How do you get a small helical protein to hold on to a surface where greasy side chains lie among polar and charged ones? That is the problem at this site on nucleoside 2-deoxyribosyltransferase from Azonexus caeni, here paired with an 87-residue minibinder. All structures and binding outcomes below come from a structure prediction model, not from experiment.

Target: MKVFLGGTCNESTWRAHLIPELEEAGIEYFNPVREDYGREHQEEEIRQREEACDVLLYVLTPEIAGYLSIAEAVEDSIKRPAKTVFSVCQEVNMHADGGGVTTLEFSESQWRSLQAVGAMVTRNGAQFVAFGDIVSACRKVEPTMSGNCRPVRVE

Starting binder: NEEEEDEELKEELEELIEEVAEESGLSEETVRKIADIVLKETGGSYRLAVAAARYIDEYPENEDPDDILAGIMLFMAWAALQAAKNN

Predicted structure:
Amino acid sequence: MKVFLGGTCNESTWRAHLIPELEEAGIEYFNPVREDYGREHQEEEIRQREEACDVLLYVLTPEIAGYLSIAEAVEDSIKRPAKTVFSVCQEVNMHADGGGVTTLEFSESQWRSLQAVGAMVTRNGAQFVAFGDIVSACRKVEPTMSGNCRPVRVE
Amino acid sequence: NEEEEDEELKEELEELIEEVAEESGLSEETVRKIADIVLKETGGSYRLAVAAARYIDEYPENEDPDDILAGIMLFMAWAALQAAKNN
Repeated sequence: MKVFLGGTCNESTWRAHLIPELEEAGIEYFNPVREDYGREHQEEEIRQREEACDVLLYVLTPEIAGYLSIAEAVEDSIKRPAKTVFSVCQEVNMHADGGGVTTLEFSESQWRSLQAVGAMVTRNGAQFVAFGDIVSACRKVEPTMSGNCRPVRVE
Repeated sequence: NEEEEDEELKEELEELIEEVAEESGLSEETVRKIADIVLKETGGSYRLAVAAARYIDEYPENEDPDDILAGIMLFMAWAALQAAKNN
């Protein structure tokens, strides 16, 4: 099982908190975050999102509004509902250079909008879960049999 | 021509910022800041920035900027939903 770690990238820390849990569970992942992001990485990200990963995970945290990640989560909830997992963290702690800690959070209005997006994702057949439930949500997804396919599809 | 389209959309965005600020009661600085957030988060899409500016114009006068930013979350979701359904 391989999980695409989509969602908030800019100065976010949620991947650092989740990756140890995935590794302990024996779950592989693709981390799209790059310091030297370019066209080559964009093409590989598309391959991973569309073909290689069994789970498409989108986690939003309040460092940015997350408009692109919202669009990606909704798109995948339509195109790949069985593989899509959406999660939103209301707040994070930010570490300043002086060693201080500031709590960053979505505004009340933003939080309500993101809950409505989660409801939309759920209505489309995908999963909207709390951050602590991501590993459990991933295990509910049946792996795609890409490349070694003996598909049984009923349409 | 994509380069020509971007220049036209950039000019449209500048006009919309002024118009939207006047109609909404928000300062031009605030409307531009919101448009810049959309541009940054969409990889420089002037089409989406123009669409977001037009969306702001539909809000009640003197709406709180935080409520507008939150409304754009729903707009982005709705736009993605429509695009995905058509493919």

At the outset, the binder's fourth helix lies along the site, with its Met73 nestled among target residues including Tyr67, Ile70, Phe106 and Leu114. Each mutant is compared with the parent sequence, meaning the best design so far. Edits always refer to the binder.

With Ile72 to Val, the modelled interaction gets weaker. Ile72, in the fourth helix, rests against target Tyr67, whereas the mutant cannot be placed reliably. Valine is one carbon shorter and may cover the ring less well.

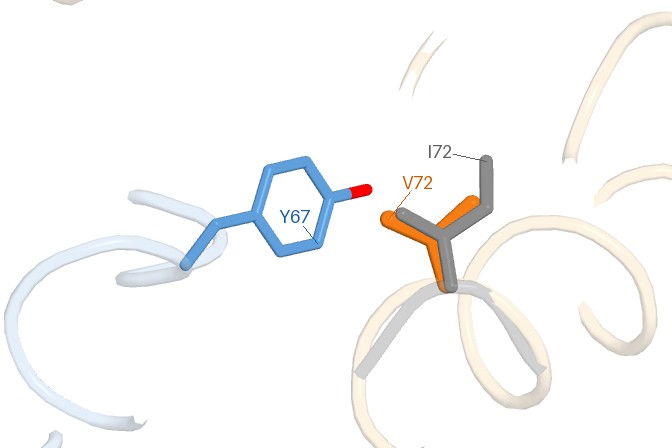
Ile72 to Val beside target Tyr67, with the old side chain gray, the new one orange and target residues blue. Here and below, any dashes link polar atoms that lie close in one sampled model; the text goes by what most predictions agree on, which may be fewer bonds.

Lys40 to Leu, Ala84 to Pro and Asn87 to Pro make a much poorer predicted binder, with no dependable docking. Of the three, only Ala84 had steady contacts, with target Glu75 and Ile78. Proline there could disrupt the helix.

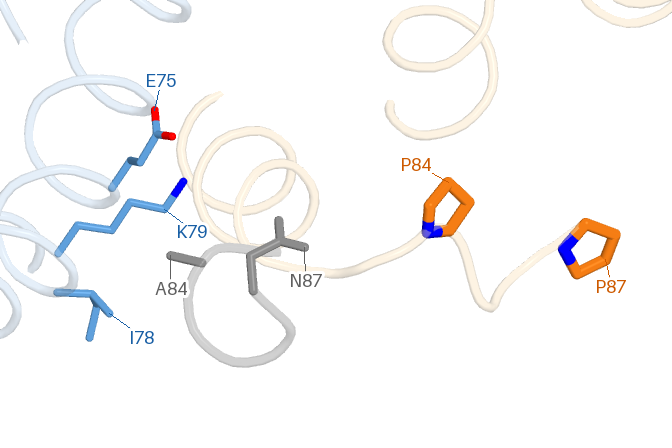
Ala84 to Pro and Asn87 to Pro, overlaid on the parent's pose near target Glu75, Ile78 and Lys79.

Ala77 to Val with Leu81 to Ile sends computed binding sharply down, leaving the binder's position uncertain. The original pair covers a hydrophobic strip of target Val74, Ile78, Val117 and Met120. Both replacements branch close to the backbone, which may suit this helix poorly.

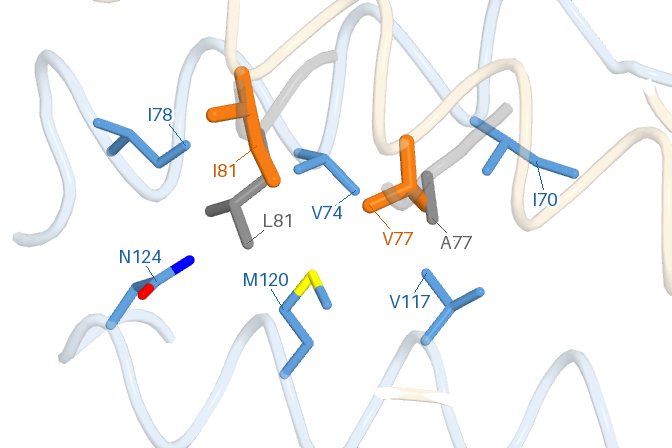
Ala77 to Val and Leu81 to Ile among target Val74, Ile78, Val117 and Met120.

Lys10 to Glu is favored by the calculation and enters the parent sequence. Neither residue, in the first helix, steadily touches the target, so the effect looks indirect. Binder Ser45 gains hydrogen bonds to the backbone of target Tyr67 and Leu68, and binder Leu48 meets the Tyr67 side chain, while binder Val38 and Glu41 lose contacts nearby.

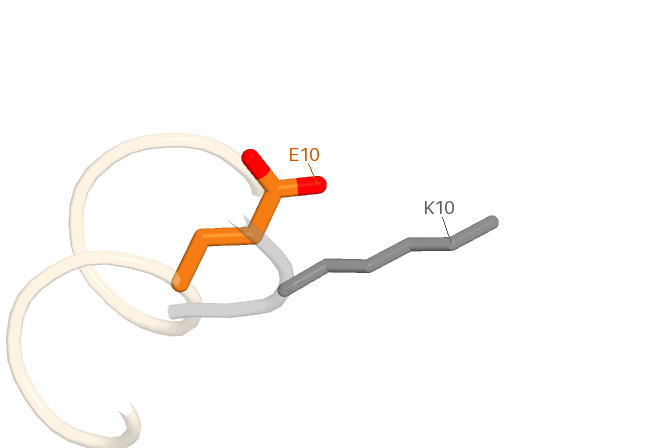
Lys10 to Glu, with the old binder overlaid on the new pose and no target residue close enough to draw.

Glu23 to Ala plus Asp67 to Glu lowers computed binding. Glu23 only grazed target Ala116. In the loop before the fourth helix, Glu67 keeps the hydrogen bond to target Ser109 and adds a salt bridge to Arg112, but the binder's Ser45 and Leu48 contacts vanish. A new charge pair does not guarantee a net gain.

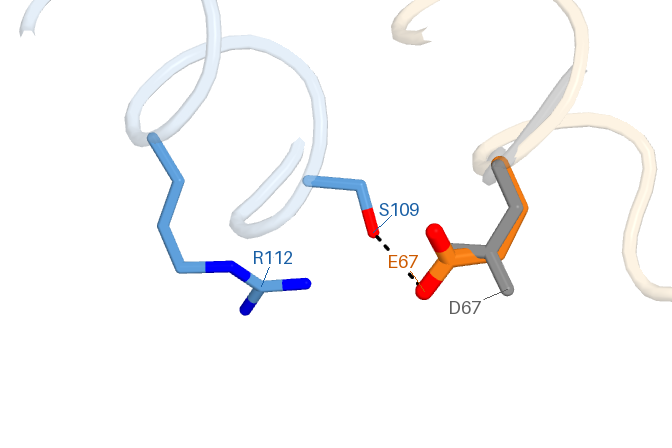
Asp67 to Glu beside target Ser109 and Arg112.

Ile68 to Pro, Leu69 to Ala and Leu81 to Gln give a far better predicted binder, and all are carried forward. Pro68 makes no steady contact but may suit the start of the helix. Ala69 settles against target Tyr67 and Gln110, which leucine only brushed. Gln81 gives up target Val74, keeps Ile78 and Met120, and hydrogen-bonds to Asn124, plausibly suiting the strip's polar edge. Binder Asp64 and Asp67 gain hydrogen bonds to target Ser109 and Ser107, respectively, and binder Glu41 meets Tyr67 as Ser45 and Leu48 let go. No single edit can be credited.

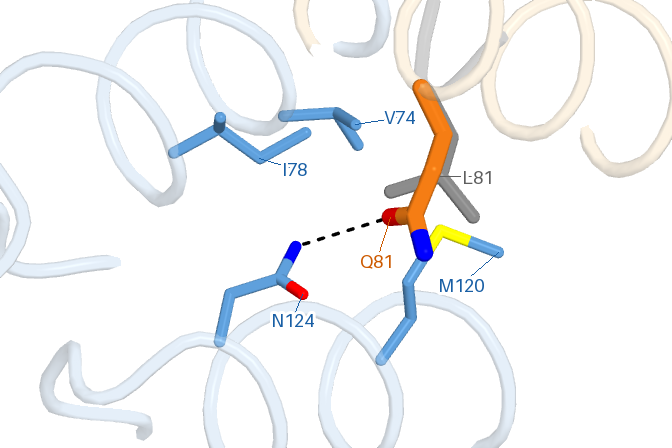
Leu81 to Gln among target Val74, Ile78, Met120 and Asn124.

Asp67 to Asn, Ala70 to Val and Ala77 to Gln are strongly disfavored by the calculation, which finds no reliable arrangement. Binder Asp67 had been hydrogen-bonding to target Ser107 and Gln110, and the alanines sat against the helix bearing Ser109 and Val117. Lost charge or added bulk could be responsible.

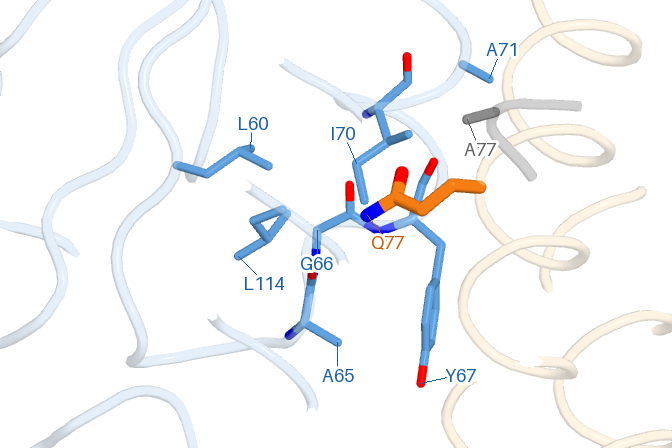
Ala77 to Gln, overlaid on the parent's pose, with target residues including Tyr67, Ile70 and Leu114.

Glu12 to Leu makes the modelled interaction much weaker. Neither side chain at this first-helix position steadily contacts the target, so the contacts offer no explanation.

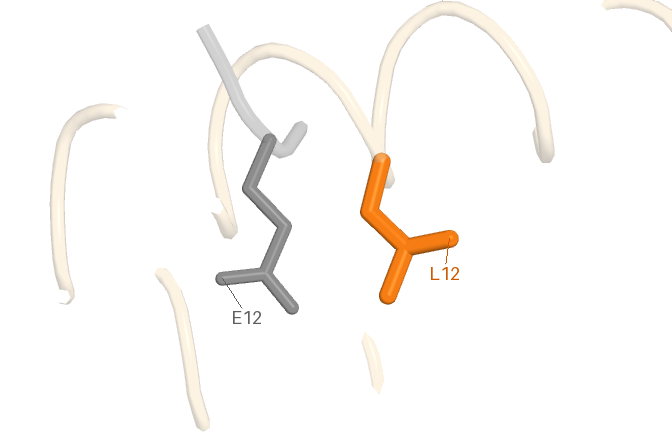
Glu12 to Leu, with no target residue near enough to show.

Under Ile37 to Ala and Ala77 to Leu, computed binding goes down. Shortening residue 37, in the second helix, removes its contact with target Tyr67. Leu77 keeps target Val117 and Met120 and adds Val74, while binder Met76 gains Ile70 and binder Ala84 loses Glu75. Leucine evidently fits in the model, so uncovering the tyrosine may be the cost.

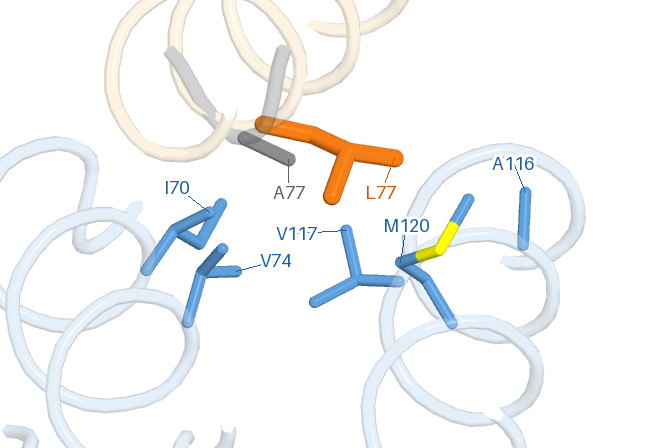
Ala77 to Leu near target Val74, Val117 and Met120.

Ala69 to Pro, Ala70 to Gly and Ala83 to Asp yield a much poorer predicted binder. Pro69 loses target Tyr67. Gly70 retains the backbone hydrogen bond to target Ser113 but no longer sits against Ser109 and Gln110, and the neighboring binder loop loses hydrogen bonds to both. Residue 83 stays out of contact. The start of the helix seems to lose its snug fit.

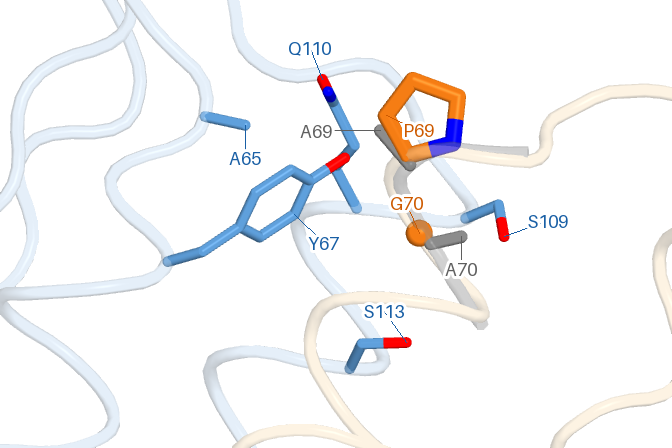
Ala70 to Gly and Ala69 to Pro near target Tyr67, Ser109, Gln110 and Ser113.

Glu41 to Met, Asp64 to Leu and Gln81 to Arg weaken the modelled interaction greatly, and no trustworthy complex emerges. The original residues met target Tyr67, Ser109 and Asn124, respectively. Leucine's side chain cannot replace aspartate's hydrogen bond, and arginine may fit glutamine's place poorly.

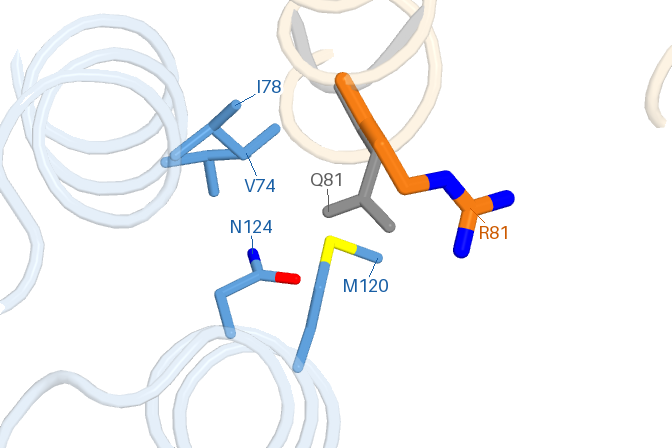
Gln81 to Arg near target Ile78, Met120 and Asn124.

With Leu26 to Phe and Ser45 to Asn, computed binding goes up, and both join the parent sequence. These loop positions have no steady target contact before or after. An effect on the binder's own shape is possible, but the interface does not account for the gain.

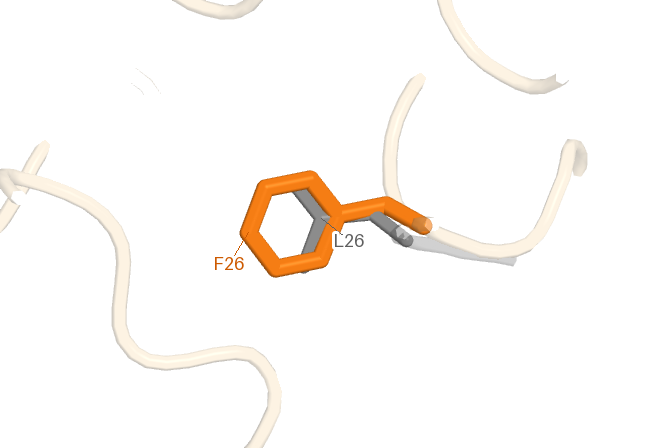
Leu26 to Phe, with no target residue within drawing range.

The calculation heavily disfavors Ala70 to Lys, Ala77 to Pro and Lys85 to Ala, and cannot settle on a placement. Lys85 only skimmed target Ile78. Likelier culprits are a long charged chain where Ala70 met target Ser109 and Gln110, and a mid-helix proline facing Val117 and Met120.

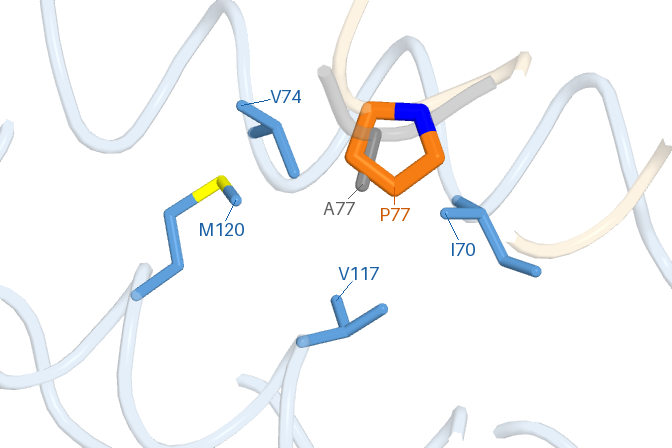
Ala77 to Pro near target Val74, Val117 and Met120.

Ala69 to Ile with Ile72 to Leu brings a steep fall in computed binding. Both still touch target Tyr67, and residue 69 still meets Gln110. With the partners unchanged, side-chain shape is a possible but unproven cause.

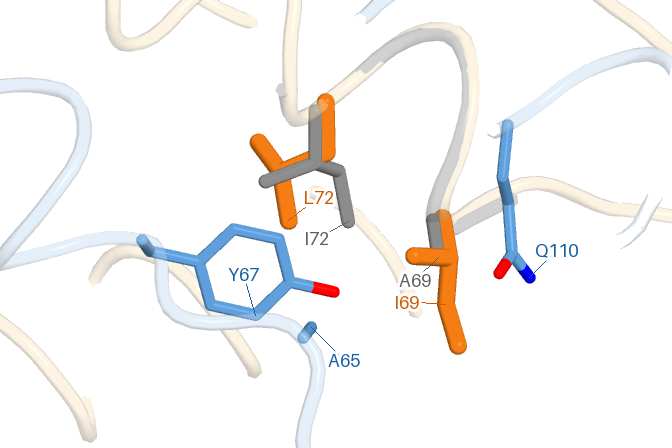
Ala69 to Ile and Ile72 to Leu beside target Ala65, Tyr67 and Gln110.

Ala69 to Arg, Met73 to Val and Ala84 to Gln leave the modelled interaction far weaker. Arg69 adds a hydrogen bond to target Tyr67, though binder Ile37 loses that residue, and Gln84 keeps alanine's partners. Val73 no longer reaches target Ala65, Phe106 or Gln110, suggesting that this pocket needs methionine's length.

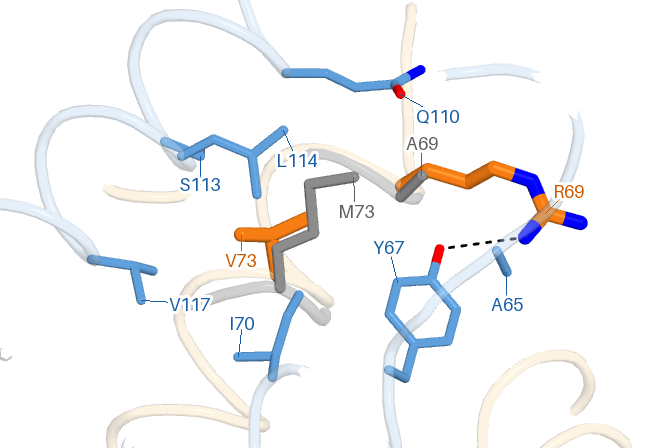
Met73 to Val and Ala69 to Arg among target Ala65, Tyr67, Ile70, Gln110 and Leu114.

Ile72 to Leu paired with Gln81 to Pro is a far poorer predicted binder. Leu72 still meets target Tyr67. Pro81 keeps Ile78 but loses Met120 and the hydrogen bond to Asn124, and it may also bend the helix.

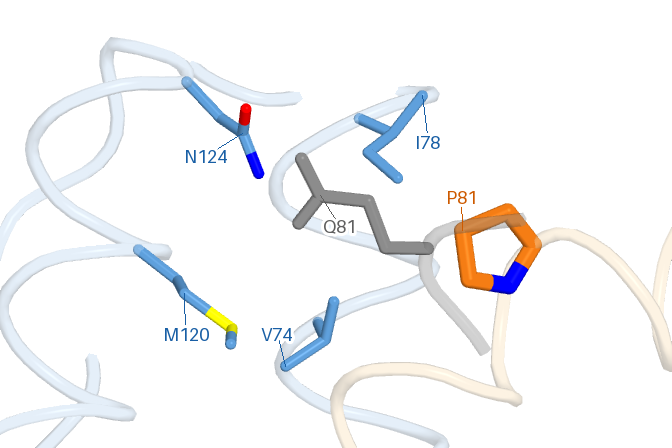
Gln81 to Pro near target Ile78, Met120 and Asn124.

For Ala69 to Val and Ala70 to Glu, computed binding drops sharply and the docking becomes unreliable. The alanines lay close against target Tyr67, Ser109 and Gln110, so larger side chains may crowd this spot.

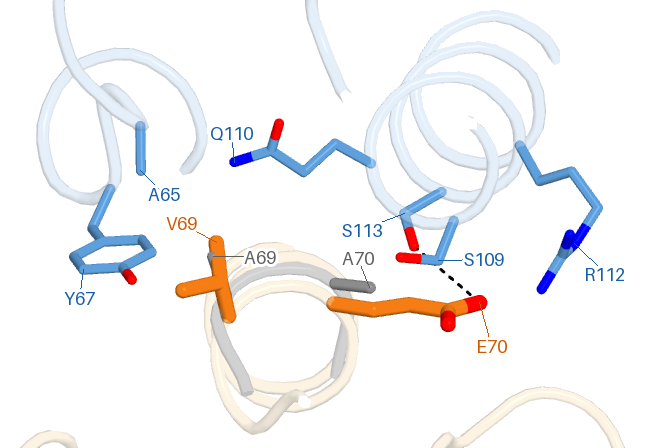
Ala70 to Glu and Ala69 to Val near target Tyr67, Ser109, Gln110 and Ser113.

Ile37 to Glu, Glu41 to Asp and Met76 to Asp are strongly disfavored by the calculation. All three originals touched target Tyr67. Residues 37 and 41 now lose it, while Asp76 lies against Tyr67 and Ile70, where burying a charge is probably costly.

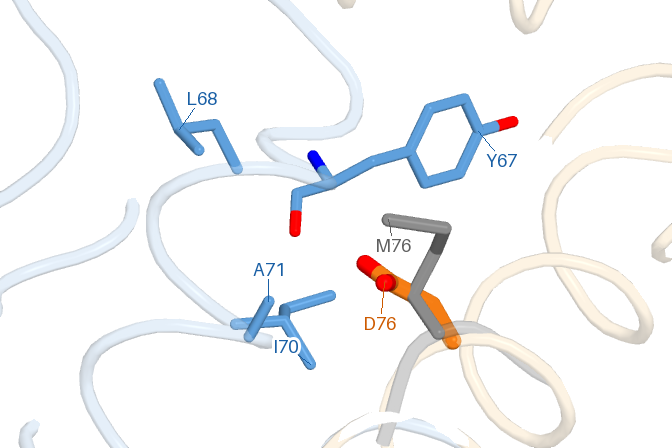
Met76 to Asp among target Tyr67, Leu68, Ile70 and Ala71.

The best design overall carries Lys10 to Glu, Leu26 to Phe, Ser45 to Asn, Ile68 to Pro, Leu69 to Ala and Leu81 to Gln. It is a far better predicted binder than the start, with a confidently modelled interface.

Final binder: NEEEEDEELEEELEELIEEVAEESGFSEETVRKIADIVLKETGGNYRLAVAAARYIDEYPENEDPDDPAAGIMLFMAWAAQQAAKNN

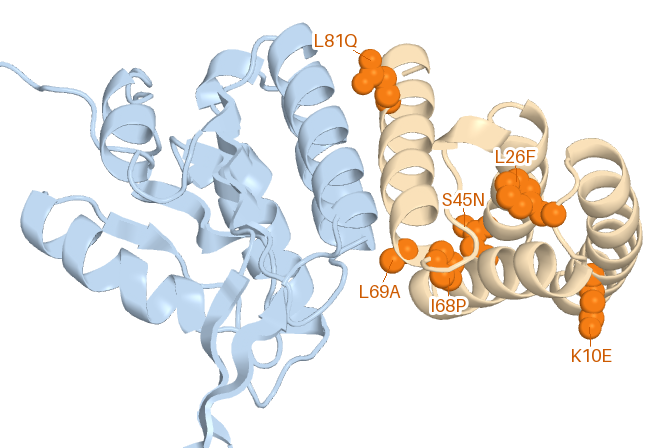
The final complex, with the target pale blue, the binder pale orange and side chains that differ from the start as orange spheres.

For this target, the predictions favor a helix with a long hydrophobic residue, Met73, reaching toward target Ile70, Phe106 and Leu114. Binder Ile37, Ile72 and Met76 give target Tyr67 nonpolar cover, with Glu41 alongside. Alanines at binder positions 69, 70, 77, 80 and 84 let the helix lie close. Polar side chains serve at the ends: binder Asp64 and Asp67 for target Ser107, Ser109 and Gln110, and binder Gln81 for target Asn124.

The predictions argue against shortening binder residues 72 or 73, replacing the alanines at 69 and 70, swapping the nonpolar cover of Tyr67 for acids, or putting proline within the contact stretch of the helix. Most of these lessons rest on combined edits, so they are tentative for any one position. Residues away from the interface also deserve care, since single edits there move computed binding in both directions.